Target, a bacterial type II toxin-antitoxin system RelE/ParE family toxin: MSYRIEWLRSAVRELNALPVPVAMRIGEAVGRLAEKPRPSGCKKLTGHKDLWRIRIGNYRVIYFIGDAIKLVRIEKVSDRKDAYR

Starting antibody Fv, with heavy (HC) and light (LC) chains each numbered sequentially: VH: QVQLTESGPGLVAPSQSLSITCTVSGFLLSAYHIHWVRQPPGKGLEWLVVIILTGNTYYNSALKSRLSISKDNSKSQVFLKMNSLQTDDTAMYYCARILPGGYWGQGTTLTVSS VL: DIELTQSPATLSVTPGDSVSLSCRASQSIDDYLHWYQQKSHESPRLLIKYATTLLSGIPSRFSGSGSGTDFTLSINSVETEDFGMYFCQQFYGTSSTFGGGTKLEIK

A model of the two together, with the target as the first chain:
């Protein structure tokens, strides 16, 4: 069964602030999480319950996985150079 | 199995409006971008619009005043509307999940003729 | 308004020949270029995404190269099923455009 993709409102605003081609490329990568929530190259974040990260070029997507409810929730989209913030 | 299927009116008179429905199966519409592309007979491809997974829309700038796109994720349907049709809007109309996968519908022909 | 110019308009070859098709953008589009094949009465078939990445199920004789403004689709040893139209597409700005196409035909 595919996972449902939800977006936090703040993550949508972050995505929409990016140049359109970048936003679309990130959206394509996020869409694949519906079928494979832990793709090659993903990383579980230390100190956070069920938070994961994928990278797309110079950007990172932070997301929650709820396996029991088949949910992926997109929590943050950020430029890698801005990650320390 | 990923499939996209266009359904439209076939023949429309000039100055009328077009409504085409793209019905998708084999994937969650909420997770992917859907494009509309048209192709006049014997001619190349013309990109029309995309609705991205979050619901944002981006239009061909030359056609933006006549186009609108919307979707219903629960019905797995994407809707294209085009106003003020003219004979040069005659084309095959495709919906597509271009990335990932390169999935296209078989297209639906629109003829604009009096 | 990013224009894509494809050349040549028609390329006549014998099966077994190796060929290159050109797509040139009116401004830099980084790697935001995709290549399609379209046979008569069929929907377009995506071959290559982001200039160089071959889609699953596409034969390895197809390859893409380039970035910025100059892009090439190469077919090593053309097969009879490869004849048809080839289009490039960009989606760098807020809208997308296709090139005018190259017809690959049997000599």
């Amino acid at each position: 069964m595919s996972y449902r993709i939800e977006w936090l409102r703040s993550a949508v605003r972050e995505l929409n602030a990016l140049p359109v081609p970048v936003a679309m490329r990130i959206g394509e990568a996020v869409g694949r999480l519906a079928e494979k929530p832990r793709p090659s190259g993903c990383k579980k974040l230390t100190g956070h319950k069920d938070l994961w990260r994928i990278r797309i070029g110079n950007y990172r997507v932070i997301y929650f996985i709820g396996d029991a409810i088949k949910l992926v929730r997109i929590e943050k989209v950020s430029d890698r150079k801005d990650a320390y913030r | 199995q990923v499939q996209l299927t266009e359904s439209g009116p076939g023949l429309v008179a000039p100055s009328q409006s077009l409504s085409i429905t793209c019905t998708v199966s084999g994937f969650l519409l909420s997770a992917y971008h859907i494009h509309w592309v048209r192709q006049p007979p014997g001619k190349g491809l013309e990109w029309l619009v995309v609705i991205i997974l979050t619901g944002n829309t981006y239009y061909n700038s030359a056609l933006k005043s006549r186009l609108s796109i919307s979707k219903d994720n629960s019905k797995s349907q994407v809707f294209l509307k085009m106003n003020s049709l003219q004979t040069d809007d005659t084309a095959m109309y495709y919906c597509a999940r271009i990335l990932p996968g390169g999935y296209w519908g078989q297209g639906t022909t629109l003829t604009v003729s009096s | 308004d990013i224009e894509l110019t494809q050349s040549p308009a028609t390329l006549s070859v014998t099966p077994g020949d190796s060929v290159s098709l050109s797509c040139r953008a009116s401004q830099s589009i980084d790697d935001y270029l995709h290549w399609y094949q379209q046979k008569s009465h069929e929907s377009p078939r995506l071959l290559i995404k982001y200039a160089t990445t071959l889609l699953s199920g596409i034969p390895s004789r197809f390859s893409g190269s380039g970035s910025g403004t100059d892009f090439t689709l190469s077919i090593n040893s053309v097969e009879t099923e490869d004849f048809g139209m080839y289009f490039c597409q960009q989606f760098y700005g807020t809208s997308s455009t296709f090139g005018g196409g190259t017809k690959l035909e049997i000599k």

All structures and binding outcomes described here were computed rather than measured.

## Variant 1: HC Y58V

Relative to the starting design, HC Y58V gave an equivalent predicted binder and was not retained. Valine preserved this CDR-H2 position's contact with target V20, suggesting that a smaller nonpolar group sufficed. Elsewhere, new packing against target R4, L15 and N16 accompanied the loss of hydrogen bonds to N16 and E28.

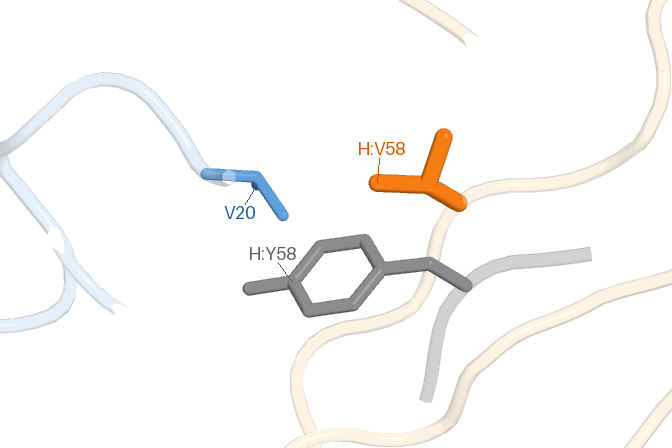
HC Y58V beside target V20, with the old side chain in gray, the new one in orange and target residues in blue. Each close-up shows one of several predicted models, with close polar atoms joined by dashes; some don't hold up in repeat predictions, and the text doesn't count them.

## Variant 2: HC Y32G + LC F91D

The binder bearing HC Y32G + LC F91D fell far below the starting design in predicted binding. HC Y32 (CDR-H1) had rested on target G31, and LC F91 (CDR-L3) on target V20 and M24. The variant could not be placed reliably, but a charge against those nonpolar side chains was a plausible liability.

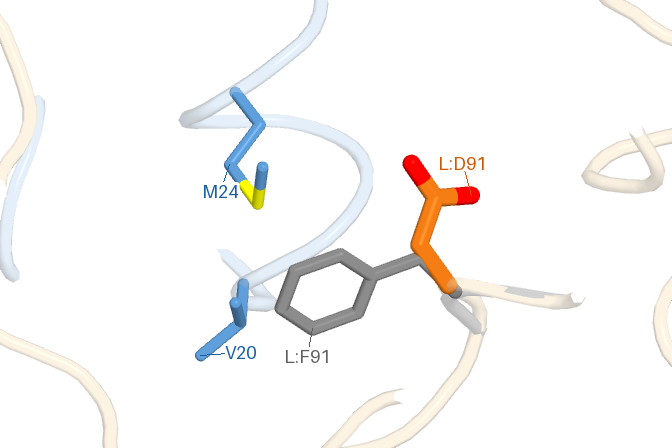
LC F91D with target V20 and M24.

## Variant 3: HC H33G + LC G93A

Relative to the starting design, HC H33G + LC G93A greatly weakened the predicted association. HC H33 (CDR-H1) had hydrogen-bonded to the backbone of target M24 and packed against M24 and G27, whereas LC G93 (CDR-L3) only grazed target V20 and P21. Loss of the histidine was the likelier cause, although neither mutation was tested alone.

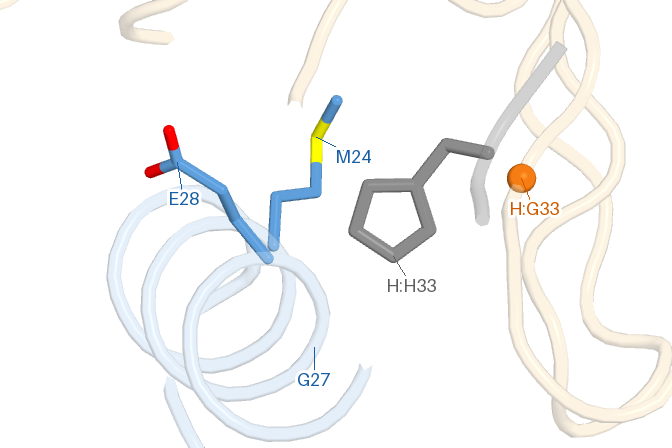
HC H33G with target M24, G27 and E28.

## Variant 4: LC Y50G + LC F91L

The LC Y50G + LC F91L variant was predicted to bind far worse than the starting design. LC Y50 (CDR-L2) had lain against target R25 and hydrogen-bonded to E28, and glycine could do neither. Leucine kept position 91 nonpolar but removed its ring. With no dependable pose, their effects remained unresolved.

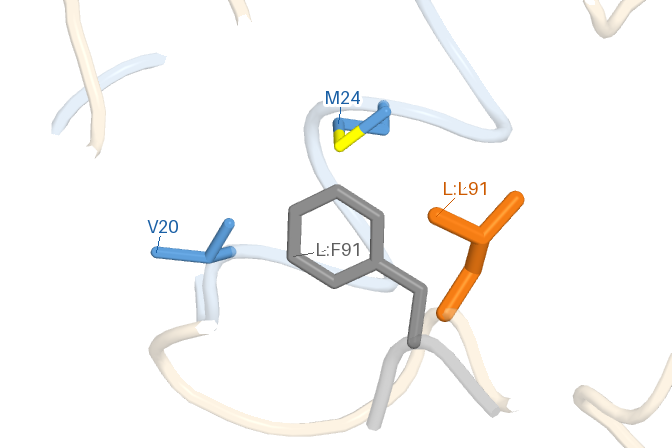
LC F91L, overlaid on the earlier design's pose, with target V20 and M24.

## Variant 5: HC L28F + LC Y32R

The binder bearing HC L28F + LC Y32R was expected to hold the target far less well than the starting design. HC L28 (CDR-H1) had touched target S2, and LC Y32 (CDR-L1) had packed against target P21 and R25. Arginine may have repelled R25, although the uncertain structure also left the bulkier phenylalanine under suspicion.

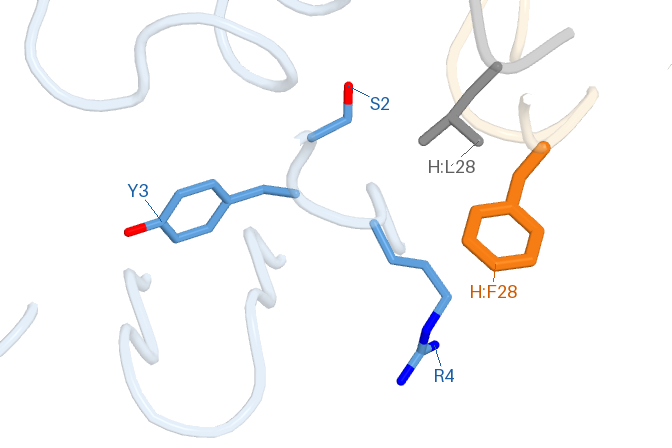
HC L28F with target S2, Y3 and R4.

## Variant 6: HC Y32L + LC Y32M

HC Y32L + LC Y32M gave a weaker predicted hit than the starting design. The HC leucine made no stable contact in place of the one with target G31, and the LC methionine kept target P21 but lost R25. Other contacts with target R32 and V20 also disappeared. A flat ring may have suited the face of R25 better than a flexible chain.

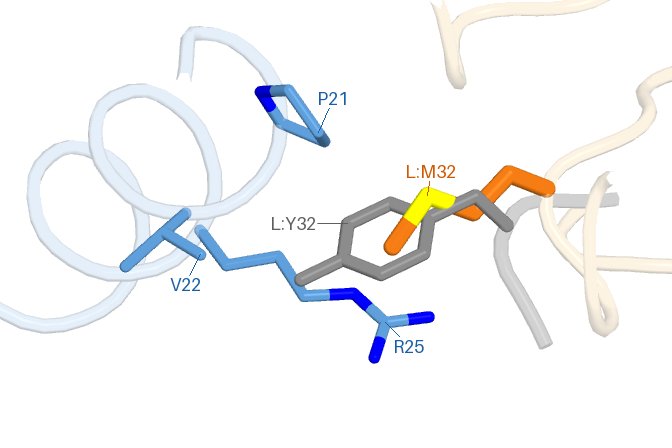
LC Y32M with target P21, V22 and R25.

## Variant 7: HC T54I + HC L99V

Relative to the starting design, HC T54I + HC L99V produced a better predicted binder, which became the best design so far. In CDR-H2, HC T54 had contacted target W7 and V12, whereas isoleucine contacted W7 and L15. In CDR-H3, valine maintained the packing against target E28, while LC T94 replaced LC F91 against target V20. Exchanging a hydroxyl for hydrocarbon plausibly suited the nonpolar W7/L15 patch, but neither mutation could be credited alone.

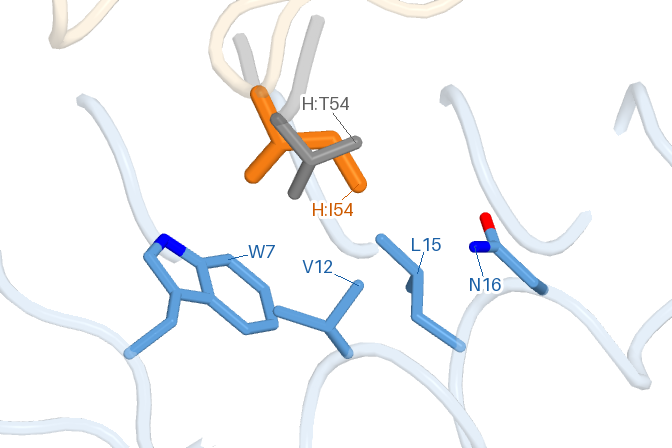
HC T54I with target W7, V12, L15 and N16.

## Variant 8: HC H33R + LC T94L

The binder bearing HC H33R + LC T94L was predicted to underperform the best design so far by a wide margin. It yielded no reliable pose. The long arginine may not have fitted where histidine met target M24 and G27, and leucine could have crowded the CDR-L3 contact with target V20.

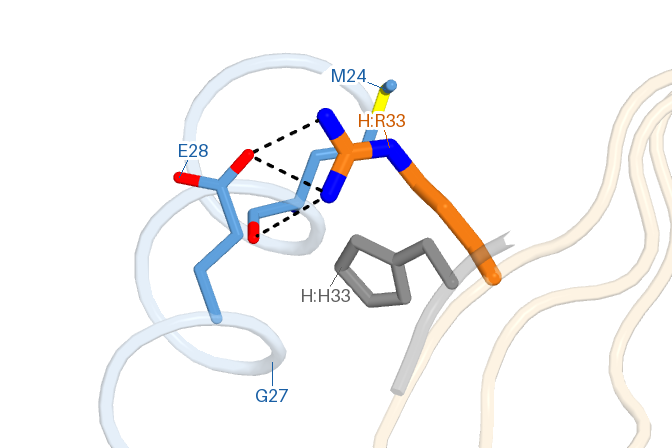
HC H33R with target M24, G27 and E28.

## Variant 9: HC Y58E

Relative to the best design so far, HC Y58E sharply weakened the modelled association. The tyrosine had packed against target V20, and no credible placement emerged with glutamate. Since valine had been tolerated, the likely problem was a carboxylate shielded from water by a nonpolar neighbor, rather than loss of the ring.

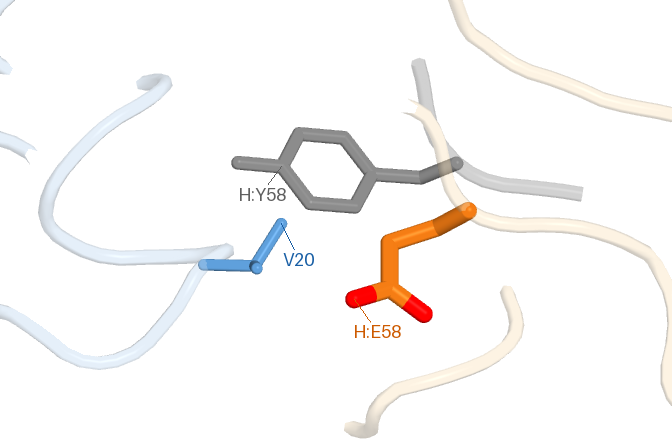
HC Y58E with target V20.

## Variant 10: HC P100I

The HC P100I variant was predicted to bind better than the best design so far, and replaced it. Proline at this CDR-H3 position had contacted only target R32, whereas isoleucine packed against both E28 and R32. Although charged at their tips, these residues have hydrocarbon stems, which the branched side chain probably covered more fully.

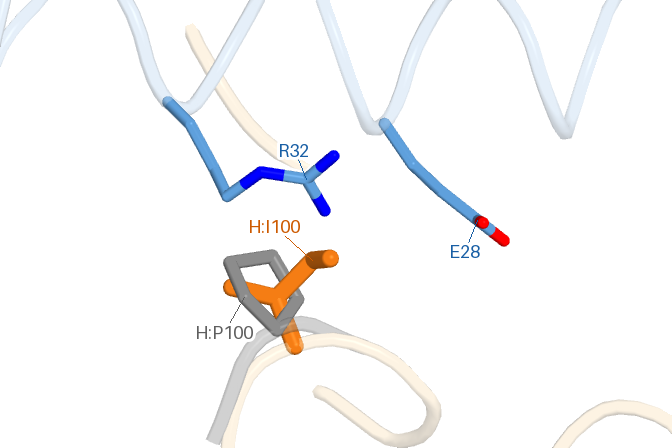
HC P100I with target E28 and R32.

## Variant 11: HC L53F + LC Y50A

The binder bearing HC L53F + LC Y50A was expected to adhere much more poorly than the best design so far. HC L53 (CDR-H2) had sat against target W7 and G27, where phenylalanine may have been too large. Alanine removed the LC tyrosine's means of engaging target R25 and E28. The model was too uncertain to distinguish these explanations.

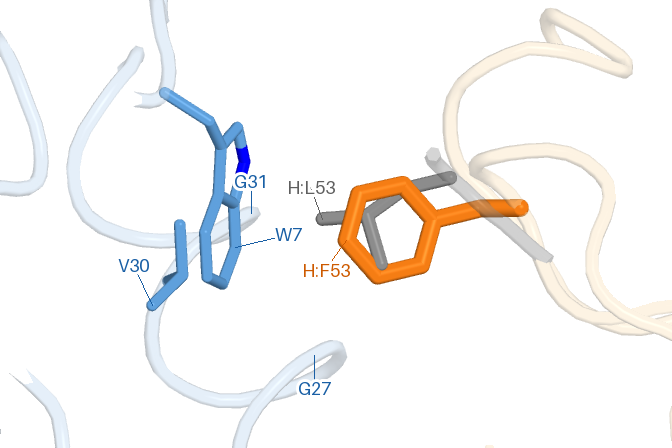
HC L53F with target W7, G27, V30 and G31.

## Variant 12: LC Y50D + LC F91L

LC Y50D + LC F91L was a far weaker predicted hit than the best design so far, with no convincing pose. Aspartate might have attracted target R25, but it lacked the ring and brought a like charge near E28. The leucine again removed the aromatic contact with target M24, so both mutations remained suspect.

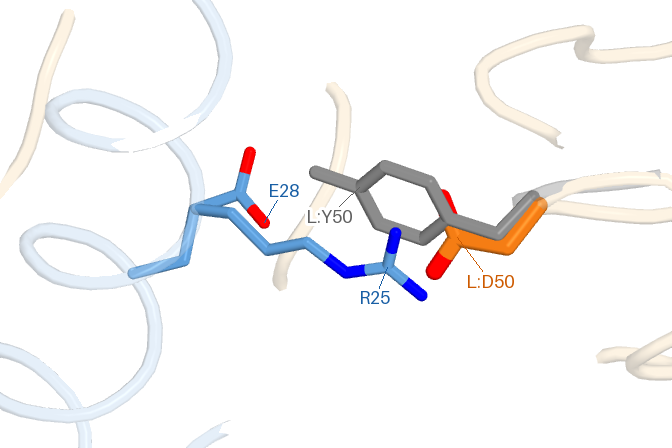
LC Y50D, overlaid on the earlier design's pose, with target R25 and E28.

## Variant 13: HC V50W

Relative to the best design so far, HC V50W made a much poorer predicted binder. The CDR-H2 valine had packed against target M24, which HC H33 and LC F91 also contacted. Tryptophan probably overfilled this shared space, although no reliable structure was available to show a clash.

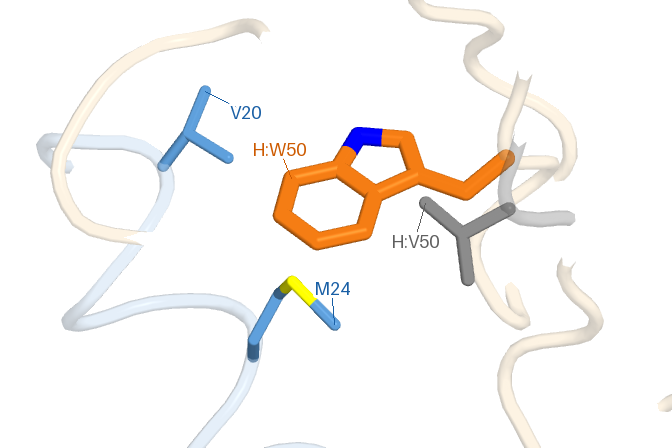
HC V50W with target V20 and M24.

## Variant 14: HC L53K + LC G93I

The binder bearing HC L53K + LC G93I greatly underperformed the best design so far in the predictions. Lysine introduced a charge where leucine had met target W7 and G27, and isoleucine added bulk where glycine had skimmed target P21. Either could have contributed to the absence of a settled pose.

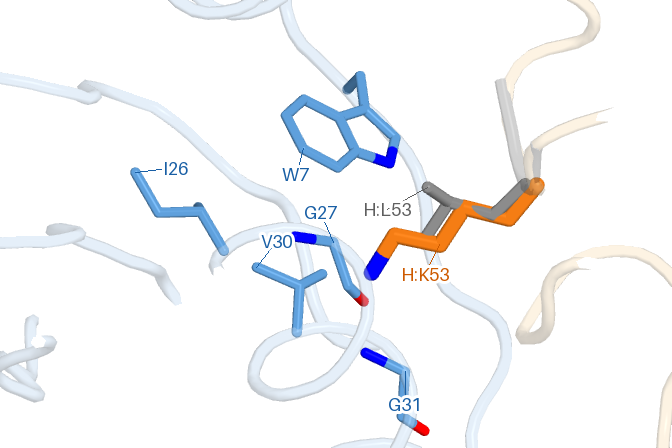
HC L53K, overlaid on the earlier design's pose, with target W7, I26, G27, V30 and G31.

## Variant 15: HC Y32H + LC G93T

Relative to the best design so far, HC Y32H + LC G93T strengthened the predicted association, and both mutations were carried forward. HC Y32 had by then only brushed target G31 and E35, and histidine brushed G31 alone. LC T93 lost glycine's marginal contact with target P21. HC L53 gained packing against target V30, but the mutated residues' own contacts did not explain the improvement.

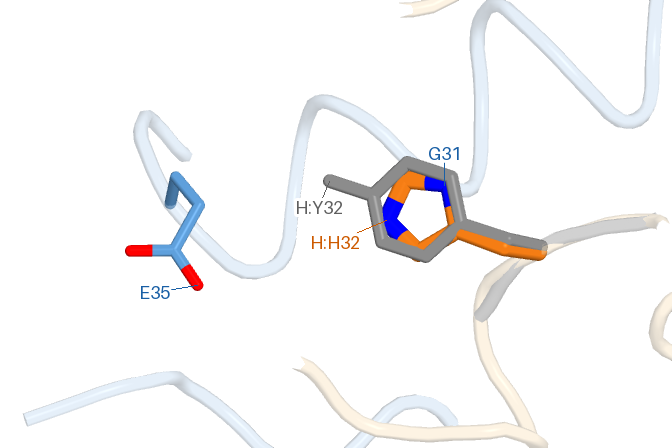
HC Y32H with target G31 and E35.

## Variant 16: HC L53N + LC F91E

The HC L53N + LC F91E variant was predicted to bind far worse than the best design so far. HC L53 had covered target W7, G27 and V30, and LC F91 had met target M24. Both replacements put polar groups against nonpolar surface, which may explain why the variant could not be confidently positioned.

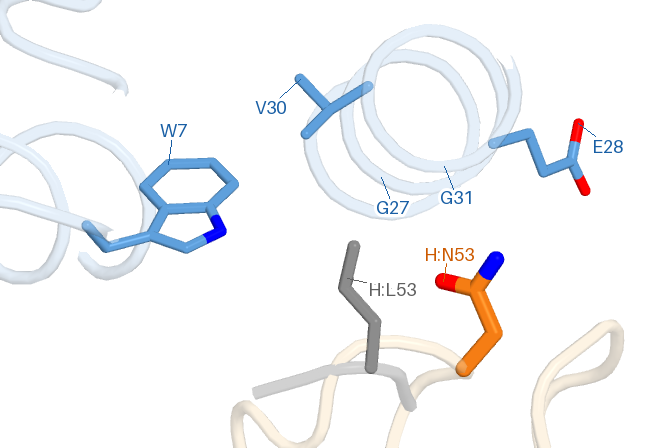
HC L53N with target W7, G27, E28, V30 and G31.

## Final design and target preferences

Variant 15 was the best overall, combining HC Y32H + HC T54I + HC L99V + HC P100I + LC G93T. It had a confidently modelled interface and far better predicted binding than the starting design.

Final sequence: VH: QVQLTESGPGLVAPSQSLSITCTVSGFLLSAHHIHWVRQPPGKGLEWLVVIILIGNTYYNSALKSRLSISKDNSKSQVFLKMNSLQTDDTAMYYCARIVIGGYWGQGTTLTVSS VL: DIELTQSPATLSVTPGDSVSLSCRASQSIDDYLHWYQQKSHESPRLLIKYATTLLSGIPSRFSGSGSGTDFTLSINSVETEDFGMYFCQQFYTTSSTFGGGTKLEIK

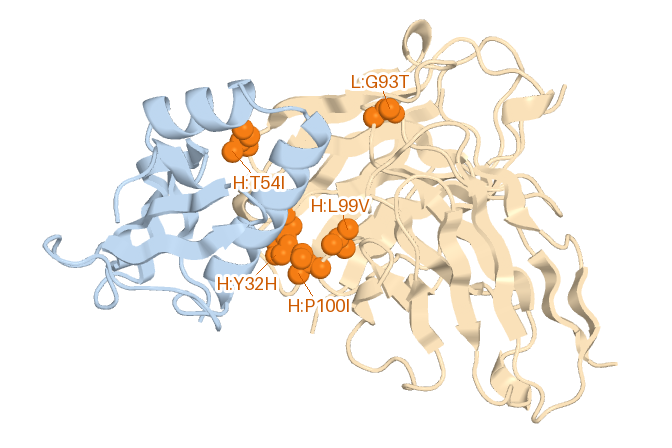
The final complex, with the target in pale blue, the binder in pale orange and side chains that differ from the start as orange spheres.

The predictions favored closely fitting nonpolar side chains against the target's helices and the adjoining strand residue W7. HC L53 and I54 covered target W7, L15, G27 and V30, while HC V50, HC I52 and LC F91 surrounded target M24. HC V99 and I100 supplied branched aliphatic packing against target E28, with I100 also reaching R32. Beside target V20, HC position 58 accepted tyrosine or valine.

The favored designs also kept specific polar contacts: HC H33 with the target M24 backbone, LC Y50 with target E28 and, in the final model, HC N56 with target N16. Target R25 formed a salt bridge with LC D31 and packed against LC Y32 and Y50.

The clearest changes to avoid, each tested alone, were a negative charge at HC position 58 and tryptophan's bulk at HC position 50. The predictions also favored keeping HC H33, HC L53, LC Y32, LC Y50 and LC F91: every replacement there accompanied poorer modelled binding, although always alongside a second mutation.